User: What chemical problem does this site pose? The target is an MSP domain-containing protein from the nematode Bursaphelenchus, possibly just one domain of it, and the binder is a nanobody.

Target sequence: MPPKAPTQEKLVPLIDVSPKSQKVAAAGGSFQLQLTSIADKPAAIRIKTSNNEFYRVKPVYQVIKPKEKKTLDVVRIPGPASKDKIIVQSMETREDEEPQDPFKAGCLPIEIHIEITAA

Starting nanobody: EVQLVESGGGLVQPGGSLRLSCAASDYTLRYYFFGWYRQAPGKGREFVAAITPDGITKYADSVKGRFTISRDNSKNTVYLQMNSLRAEDTAVYYCAAVRLSGLPDAYWGQGTQVTVSS

Computed backbone of the complex, before any changes:
Amino acid sequence: MPPKAPTQEKLVPLIDVSPKSQKVAAAGGSFQLQLTSIADKPAAIRIKTSNNEFYRVKPVYQVIKPKEKKTLDVVRIPGPASKDKIIVQSMETREDEEPQDPFKAGCLPIEIHIEITAA
Amino acid sequence: EVQLVESGGGLVQPGGSLRLSCAASDYTLRYYFFGWYRQAPGKGREFVAAITPDGITKYADSVKGRFTISRDNSKNTVYLQMNSLRAEDTAVYYCAAVRLSGLPDAYWGQGTQVTVSS
């Protein structure tokens, strides 16, 4: 019997992120994303971008507890017009764990993609 | 609040050079990300070049190899050296600046006209 391989995209989301798309001026601007827990366990959050050169995010790591809402600040840096993504990664964790630690273990996080239009 | 003032524009022949300056009013220029944008008549604003606080640069493909962005934090000024100018470089050039504190929009200068003509 072959070992059970993980099937792609069978993971249940831990958080909701809003909005799902955002416009920003290519020359610069800022916006916030709202992260809402939809799980009964804490989630560790890591933020990536498809275009790290032109975005700065704060915080890059955080933990969101059940029933919590958290924010993510995003700043667009001067650059060319582009279509980009903010990638919100999440993993189950414990409340007392440092938010970066779950990501060191090499397990695949759940990803939510936020579409960004820089124009 | 930051005020940005562009200068150095003018009329130049094809193949010529100009250096644009963007003077900033803020002592903390070293924390700012800068970009140059240009807008020709009847066209949208397009990206030209950008520079980070630590000196990392990015250029539009259309100007790569001909234009150089630089910064002089002691003079609170960002420069755009434009060499090998072509007629299609004719535009109003704008300087834009962003810093990471607060909820900033970009600050913009008033623009300086560059005209490349025989």

Model: The site offers few deep handholds. Numbering each chain sequentially, with no antibody scheme, the target presents a loop of tiny residues, Ala26, Ala27 and Gly28, and a nonpolar stretch of Val75, Ile77 and Pro78 running into Gly79 and Pro80. Phe54 lies nearby among charged Glu53 and Arg56. A binder must cover nonpolar surface while satisfying exposed backbone and accommodating those charges. All structures and binding changes here are computed from predicted interfaces rather than measured.

User: How does the starting nanobody sit?

Model: Its Phe33 rests against target Arg56, Ile77 and Pro78, and its Lys58 against Phe54. In CDR3, Val98 meets target Gly28 and Pro78, Leu100 meets Arg56 and Val75, and Ala106 meets Ala27 and Gly28. From the framework, Tyr37 hydrogen-bonds to the backbone of target Ala26 and Gly79, Phe47 covers Gly79 and Pro80, and Trp108 touches Ala27. Each candidate changes the template, meaning the best design so far.

User: Does Phe34→Trp/Gly35→Thr/Lys58→Met/Ala96→Tyr render the binder less effective?

Model: Yes, it is predicted to be less effective. Thr35 now presses on target Pro78, Met58 adds Glu53 and Ile77 to the Phe54 contact, and Tyr96 hydrogen-bonds to the backbone of Ala27, while Trp34 finds no lasting partner. But the pose shifts: the binder's Tyr37 loses its Gly79 hydrogen bond and Ala27 contact, and Leu100 leaves Arg56. Added bulk may displace the binder, though no single change can be blamed.

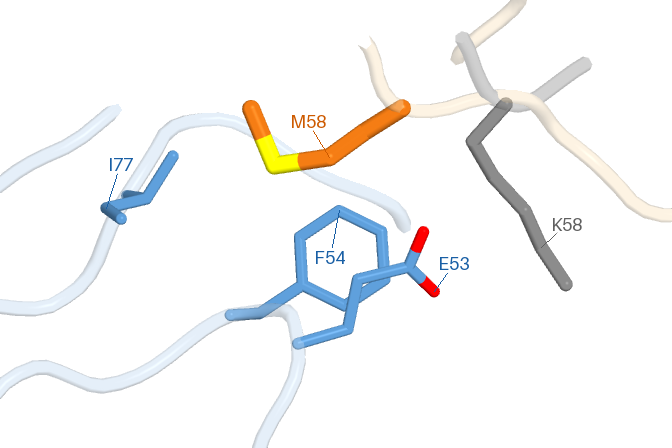
Lys58→Met beside target Glu53, Phe54 and Ile77, with the old side chain gray, the new one orange and target residues blue. Throughout, dashed lines are the polar contacts of just the one model drawn; the discussion ignores those that don't recur across predictions.

User: Tell me whether Phe34→Arg/Leu103→Arg gains or loses affinity.

Model: It loses a great deal of predicted affinity. Phe34 only grazes target Pro78, and Leu103 only grazes Ser30, yet with both arginines the model cannot place the binder reliably. Such faint contacts don't explain the loss; the nonpolar side chains may support the binder's own loops.

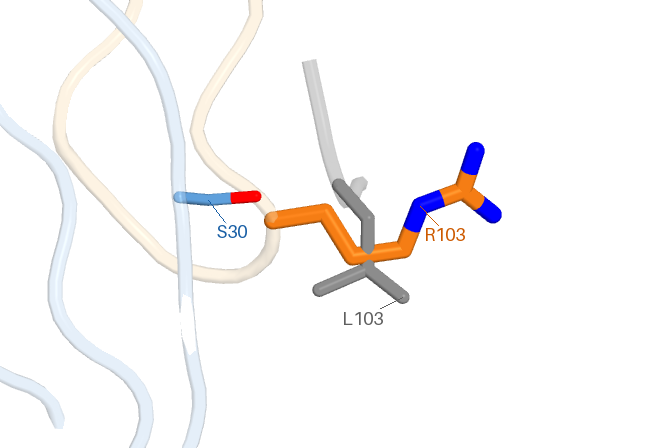
Leu103→Arg near target Ser30, overlaid on the template's pose.

User: Does Pro104→Ile make this a better binder?

Model: No, it is predicted to be about the same. Pro104 skims target Gly29 and Ser30, whereas Ile104 makes a backbone hydrogen bond to Ser30. The binder's Ala50 also picks up target Pro78, and Leu103 picks up Gln32. These additions bring no clear benefit, so the template stays.

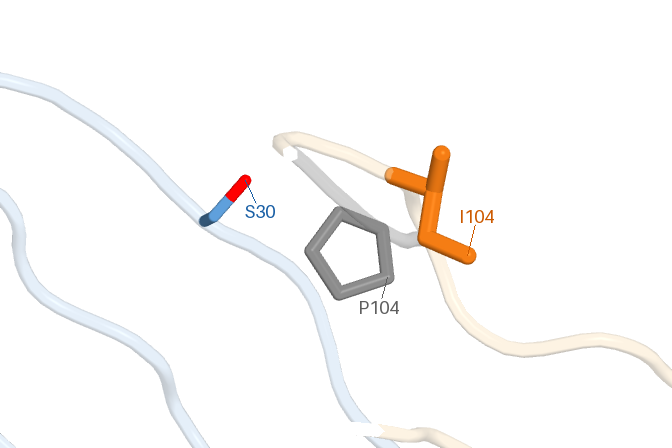
Pro104→Ile beside target Ser30.

User: In your view, is Leu103→Asn/Ala106→Glu a gain or a loss for binding?

Model: Seemingly a large loss, with no dependable complex predicted. Leu103 has little contact to give up, but Ala106 sits against target Ala27 and Gly28, which offer a carboxylate no countercharge. That is a plausible cause, although replacing Leu103 could also matter.

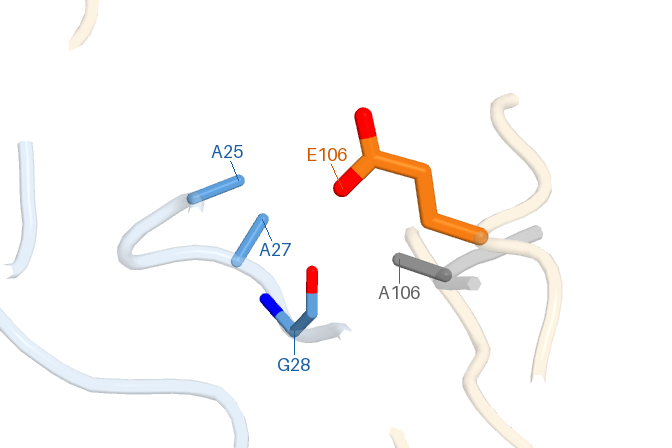
Ala106→Glu beside target Ala25, Ala27 and Gly28.

User: Rate Lys58→Val as a change to binding.

Model: Harmful, most likely, by the prediction. Valine still touches target Phe54, as lysine does, and the binder's Ala50 gains Pro78. A short, branched side chain may cover Phe54 less well, and it has no charge to complement nearby Glu53.

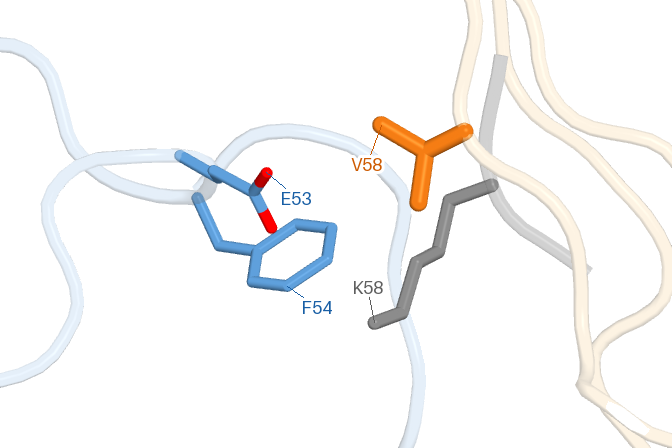
Lys58→Val beside target Glu53 and Phe54.

User: Does Phe33→Leu render the binder less effective?

Model: Yes, far less effective in the model. Phe33 spans target Arg56, Ile77 and Pro78, and with leucine no trustworthy pose emerges. Being nonpolar is apparently insufficient here. A broad, flat ring probably bridges these residues in a way leucine cannot.

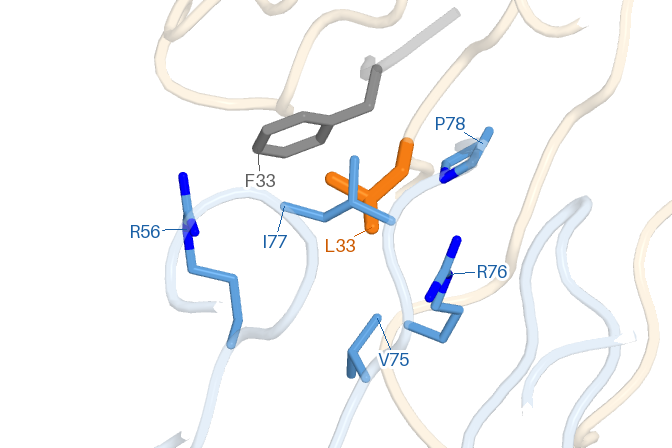
Phe33→Leu among target Arg56, Val75, Ile77 and Pro78.

User: Tell me whether Phe34→Val/Gly35→Asp gains or loses affinity.

Model: Its predicted affinity falls sharply. Both original residues just brush target Pro78, and the candidate has no reliable placement. Aspartate could push a charge against nonpolar surface, while valine could weaken support within the binder; the effects cannot be separated.

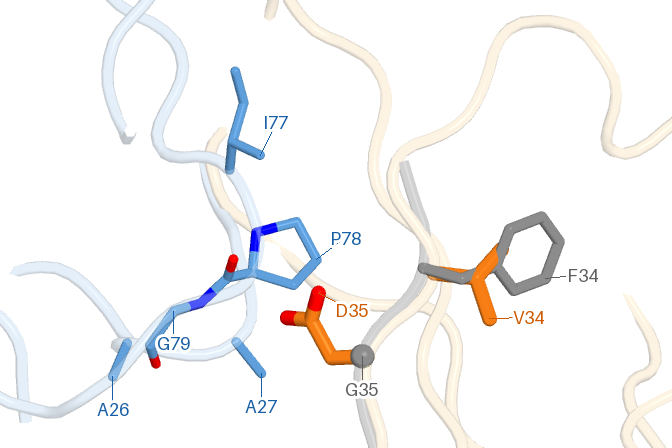
Phe34→Val/Gly35→Asp near target Ala27, Ile77, Pro78 and Gly79, overlaid on the template's pose.

User: Does Gly35→Leu make this a better binder?

Model: No, a much worse one by prediction, and the docking becomes uncertain. Leucine should suit the chemistry of target Pro78, so size is the likelier problem. Gly35 hardly touches that proline, but its lack of a side chain may leave the room the target needs.

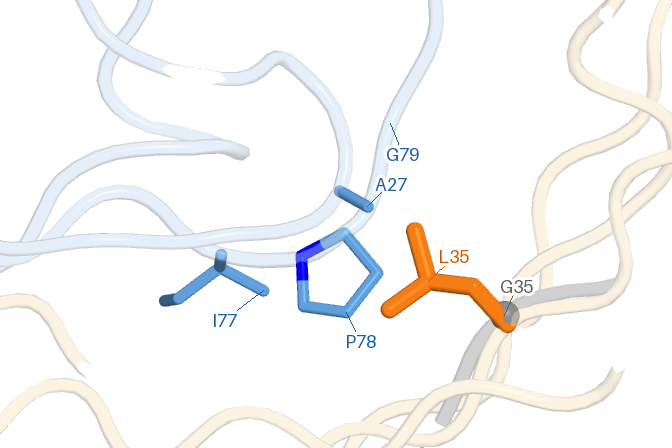
Gly35→Leu near target Ala27, Ile77, Pro78 and Gly79, overlaid on the template's pose.

User: Is Asp105→Gly a gain or a loss for binding?

Model: Seemingly a gain in the model, and it becomes the template. Asp105 grazes target Gly29; glycine grazes both Gly28 and Gly29. The binder's Ala50 reaches Pro78, but that also happens in candidates that don't improve. Perhaps shedding a charge and freeing the backbone lets CDR3 settle beside the target's glycines.

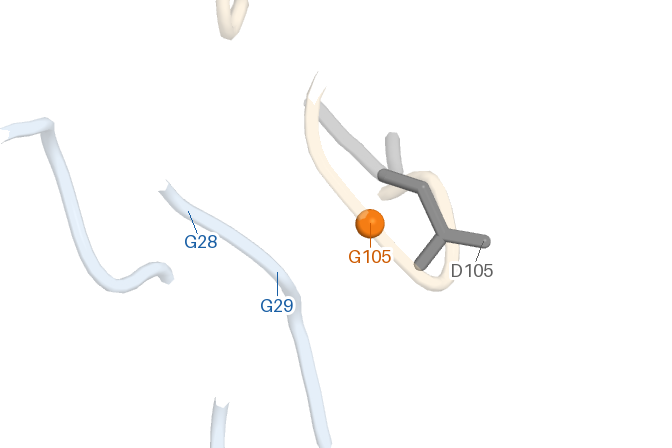
Asp105→Gly beside target Gly28 and Gly29.

User: Rate Leu29→Phe/Arg30→Ser/Lys58→Tyr/Ala106→Pro.

Model: Beneficial, most likely, according to the prediction, so all four carry forward. In the outgoing template, Lys58 touches target Phe54 and forms a salt bridge with Glu53; tyrosine lies against both instead. Ala106 touches target Ala27 and shares a backbone hydrogen bond with Gly28; proline nestles against both without that bond. The binder's Leu103 also loses a backbone hydrogen bond to Ser30, and its positions 29 and 30 stay out of steady contact. Better packing or a stiffer CDR3 may outweigh the lost polar bonds, but the credit belongs to the set.

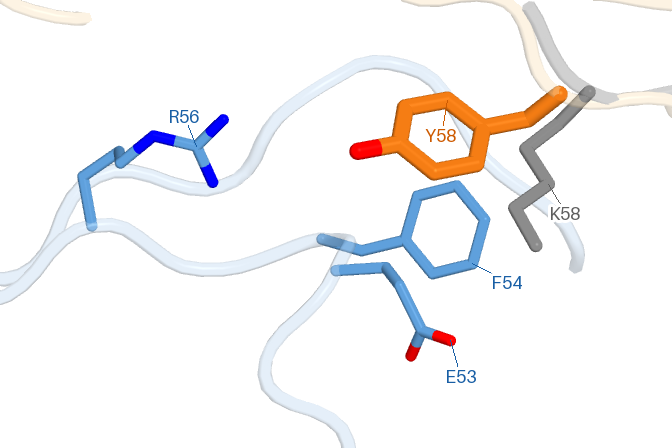
Lys58→Tyr near target Glu53, Phe54 and Arg56.

User: On this template, does Pro104→Ile render the binder less effective?

Model: Yes, the model now rates it less effective. Neither proline nor isoleucine holds a steady target contact, so the contacts give no explanation. The same change is neutral on the starting design, suggesting that its effect depends on the surrounding loops.

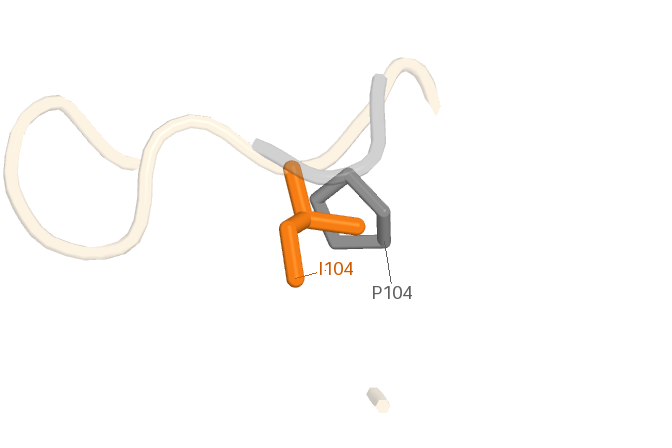
Pro104→Ile, with no target residue close enough to be drawn.

User: Tell me whether Phe33→Tyr/Pro106→Ala gains or loses affinity.

Model: It loses predicted affinity. Tyr33 keeps the ring's contacts with target Ile77 and Pro78, and adds packing and a hydrogen bond with Arg56. Ala106 keeps target Ala27 but gives up proline's contact with Gly28. Either change could be responsible, and the new hydrogen bond does not secure a gain.

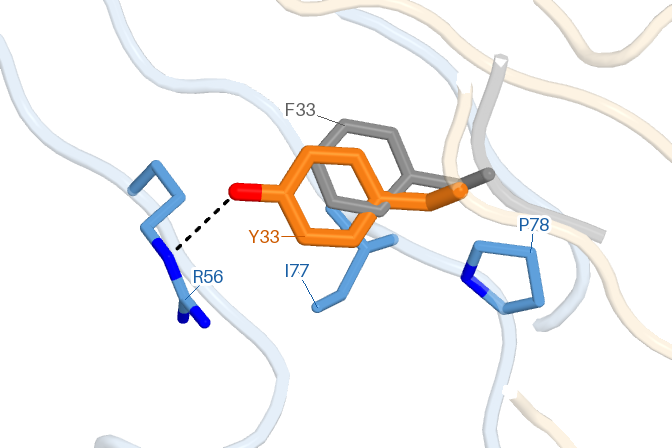
Phe33→Tyr beside target Arg56, Ile77 and Pro78.

User: Does Tyr31→Asp make this a better binder?

Model: No, it is expected to be essentially no different, and the template stays. Neither side chain engages the target steadily, which may be why this CDR1 position tolerates trading a ring for a charge.

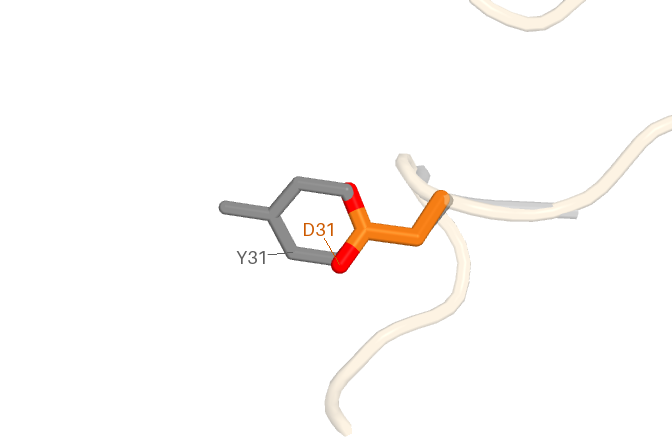
Tyr31→Asp, with no target residue close enough to be drawn.

User: Is Tyr31→Asp/Pro104→Ile a gain or a loss for binding?

Model: Seemingly a gain in predicted binding, and the pair enters the template. Asp31 remains out of contact, but Ile104 now reaches target Val75, a natural nonpolar partner that Pro104 misses. The binder's Val98 also gains Ile77. Separately, on the same template, one change is neutral and the other harmful, so the benefit belongs to the combination. Altering CDR1 may let CDR3 lie differently.

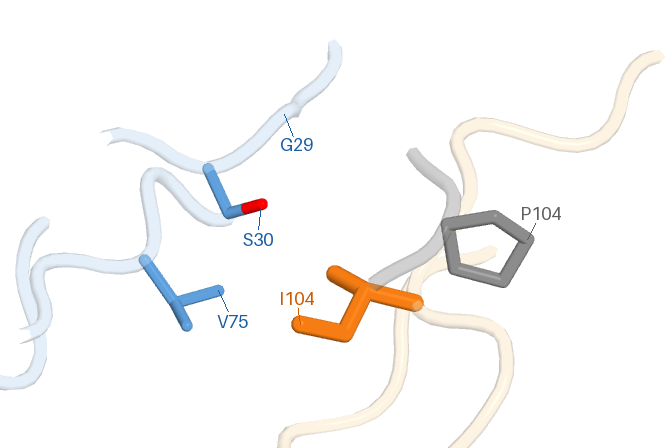
Pro104→Ile near target Gly29, Ser30 and Val75, with the old binder overlaid on the new pose.

User: Rate Phe33→Ile/Phe34→Tyr/Tyr58→Leu/Gly105→Pro.

Model: Very harmful, most likely; the model finds no credible pose. The candidate removes the Phe33 ring from target Ile77 and Pro78 and the Tyr58 ring from Glu53 and Phe54. It also adds a hydroxyl to Phe34, near target Pro78, and stiffens position 105, near Gly29. The Phe33→Leu result makes position 33 a suspect, without clearing the others.

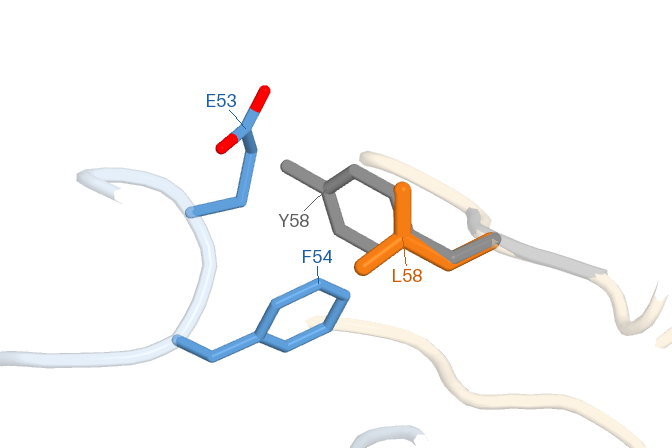
Tyr58→Leu near target Glu53 and Phe54, overlaid on the template's pose.

User: Does Gly35→Asn render the binder less effective?

Model: Yes, far less effective by prediction. Glycine's light touch on target Pro78 gives way to a complex the model cannot settle. Polar asparagine fares like nonpolar leucine, which points to crowding as the shared cause.

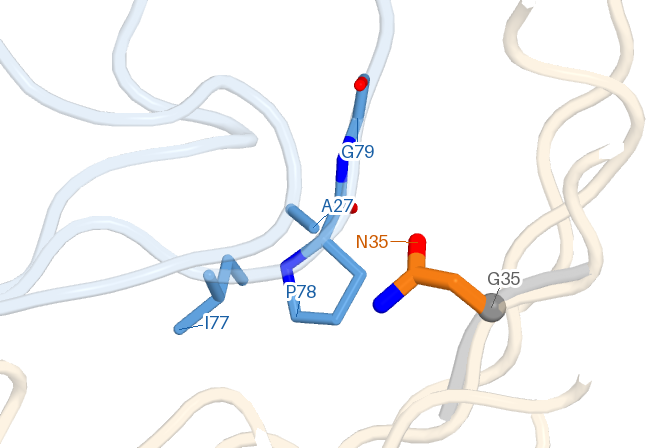
Gly35→Asn near target Ala27, Ile77, Pro78 and Gly79, overlaid on the template's pose.

User: Tell me whether Gly35→Glu/Tyr58→Arg gains or loses affinity.

Model: It loses much of its computed affinity, and no convincing pose remains. Arginine could in principle pair with target Glu53, but it replaces a ring lying against Glu53 and Phe54. Glutamate meanwhile brings bulk and charge toward target Pro78. Given the other results at position 35, that alone might suffice, so little can be concluded about arginine.

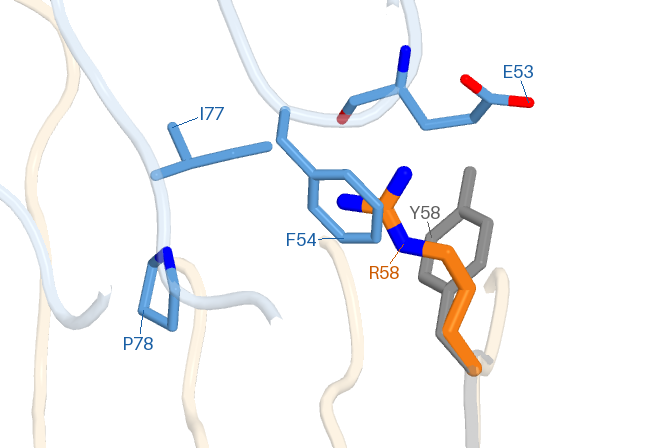
Tyr58→Arg near target Glu53, Phe54, Ile77 and Pro78, overlaid on the template's pose.

User: Does Tyr58→Leu/Gly105→Ser make this a better binder?

Model: No, it is predicted to be much worse. Leu58 keeps target Phe54 but loses Glu53, and Ser105 lacks even glycine's faint contact with Gly29. Although the binder's Ile104 gains Gly29, Tyr37 loses its hydrogen bond to the Ala26 backbone and Val98 leaves Ile77. The disturbance spreads across the interface and cannot be assigned to either change alone.

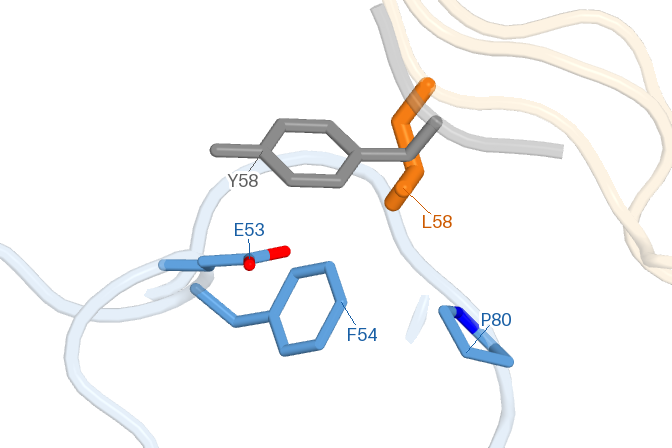
Tyr58→Leu near target Glu53, Phe54 and Pro80.

User: Which design comes out best, and what does this target want from a binder?

Model: The best carries Leu29→Phe/Arg30→Ser/Tyr31→Asp/Lys58→Tyr/Pro104→Ile/Asp105→Gly/Ala106→Pro. It is predicted to bind far better than the start, with a confidently modelled interface.

Its sequence: EVQLVESGGGLVQPGGSLRLSCAASDYTFSDYFFGWYRQAPGKGREFVAAITPDGITYYADSVKGRFTISRDNSKNTVYLQMNSLRAEDTAVYYCAAVRLSGLIGPYWGQGTQVTVSS

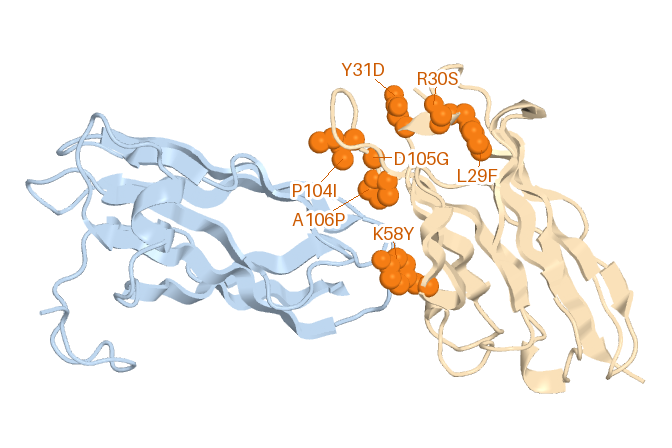
The whole final complex, with the target pale blue, the binder pale orange and side chains that differ from the start as orange spheres.

The predictions favor a close, largely nonpolar fit around target Pro78. The binder's Phe33 supplies a flat ring over Ile77 and Pro78, supported by Ala50 and Val98, while Gly35 appears to leave essential room. Framework Tyr37 hydrogen-bonds to the backbone of target Ala26 and Gly79, with Phe47 over Gly79 and Pro80 and Trp108 against Ala27. These framework residues are never varied, so their case rests on contacts alone.

In CDR3, the predictions favor aliphatic Leu100 and Ile104 against target Val75, the isoleucine helping only alongside Asp31, and glycine at 105. The favored design also sets compact Pro106 against target Ala27 and Gly28 and aromatic Tyr58 across Glu53 and Phe54, though neither is tested alone.

They disfavor added bulk at binder position 35, aliphatic replacements for Phe33, and valine at 58. With less certainty, since these changes come in groups, they also disfavor replacing Phe34 or Leu103, leucine at 58, and a charge at 106. Extra hydrogen bonds bring no dependable gain; the model seems to prefer side chains that fit this surface without displacing the contacts already there.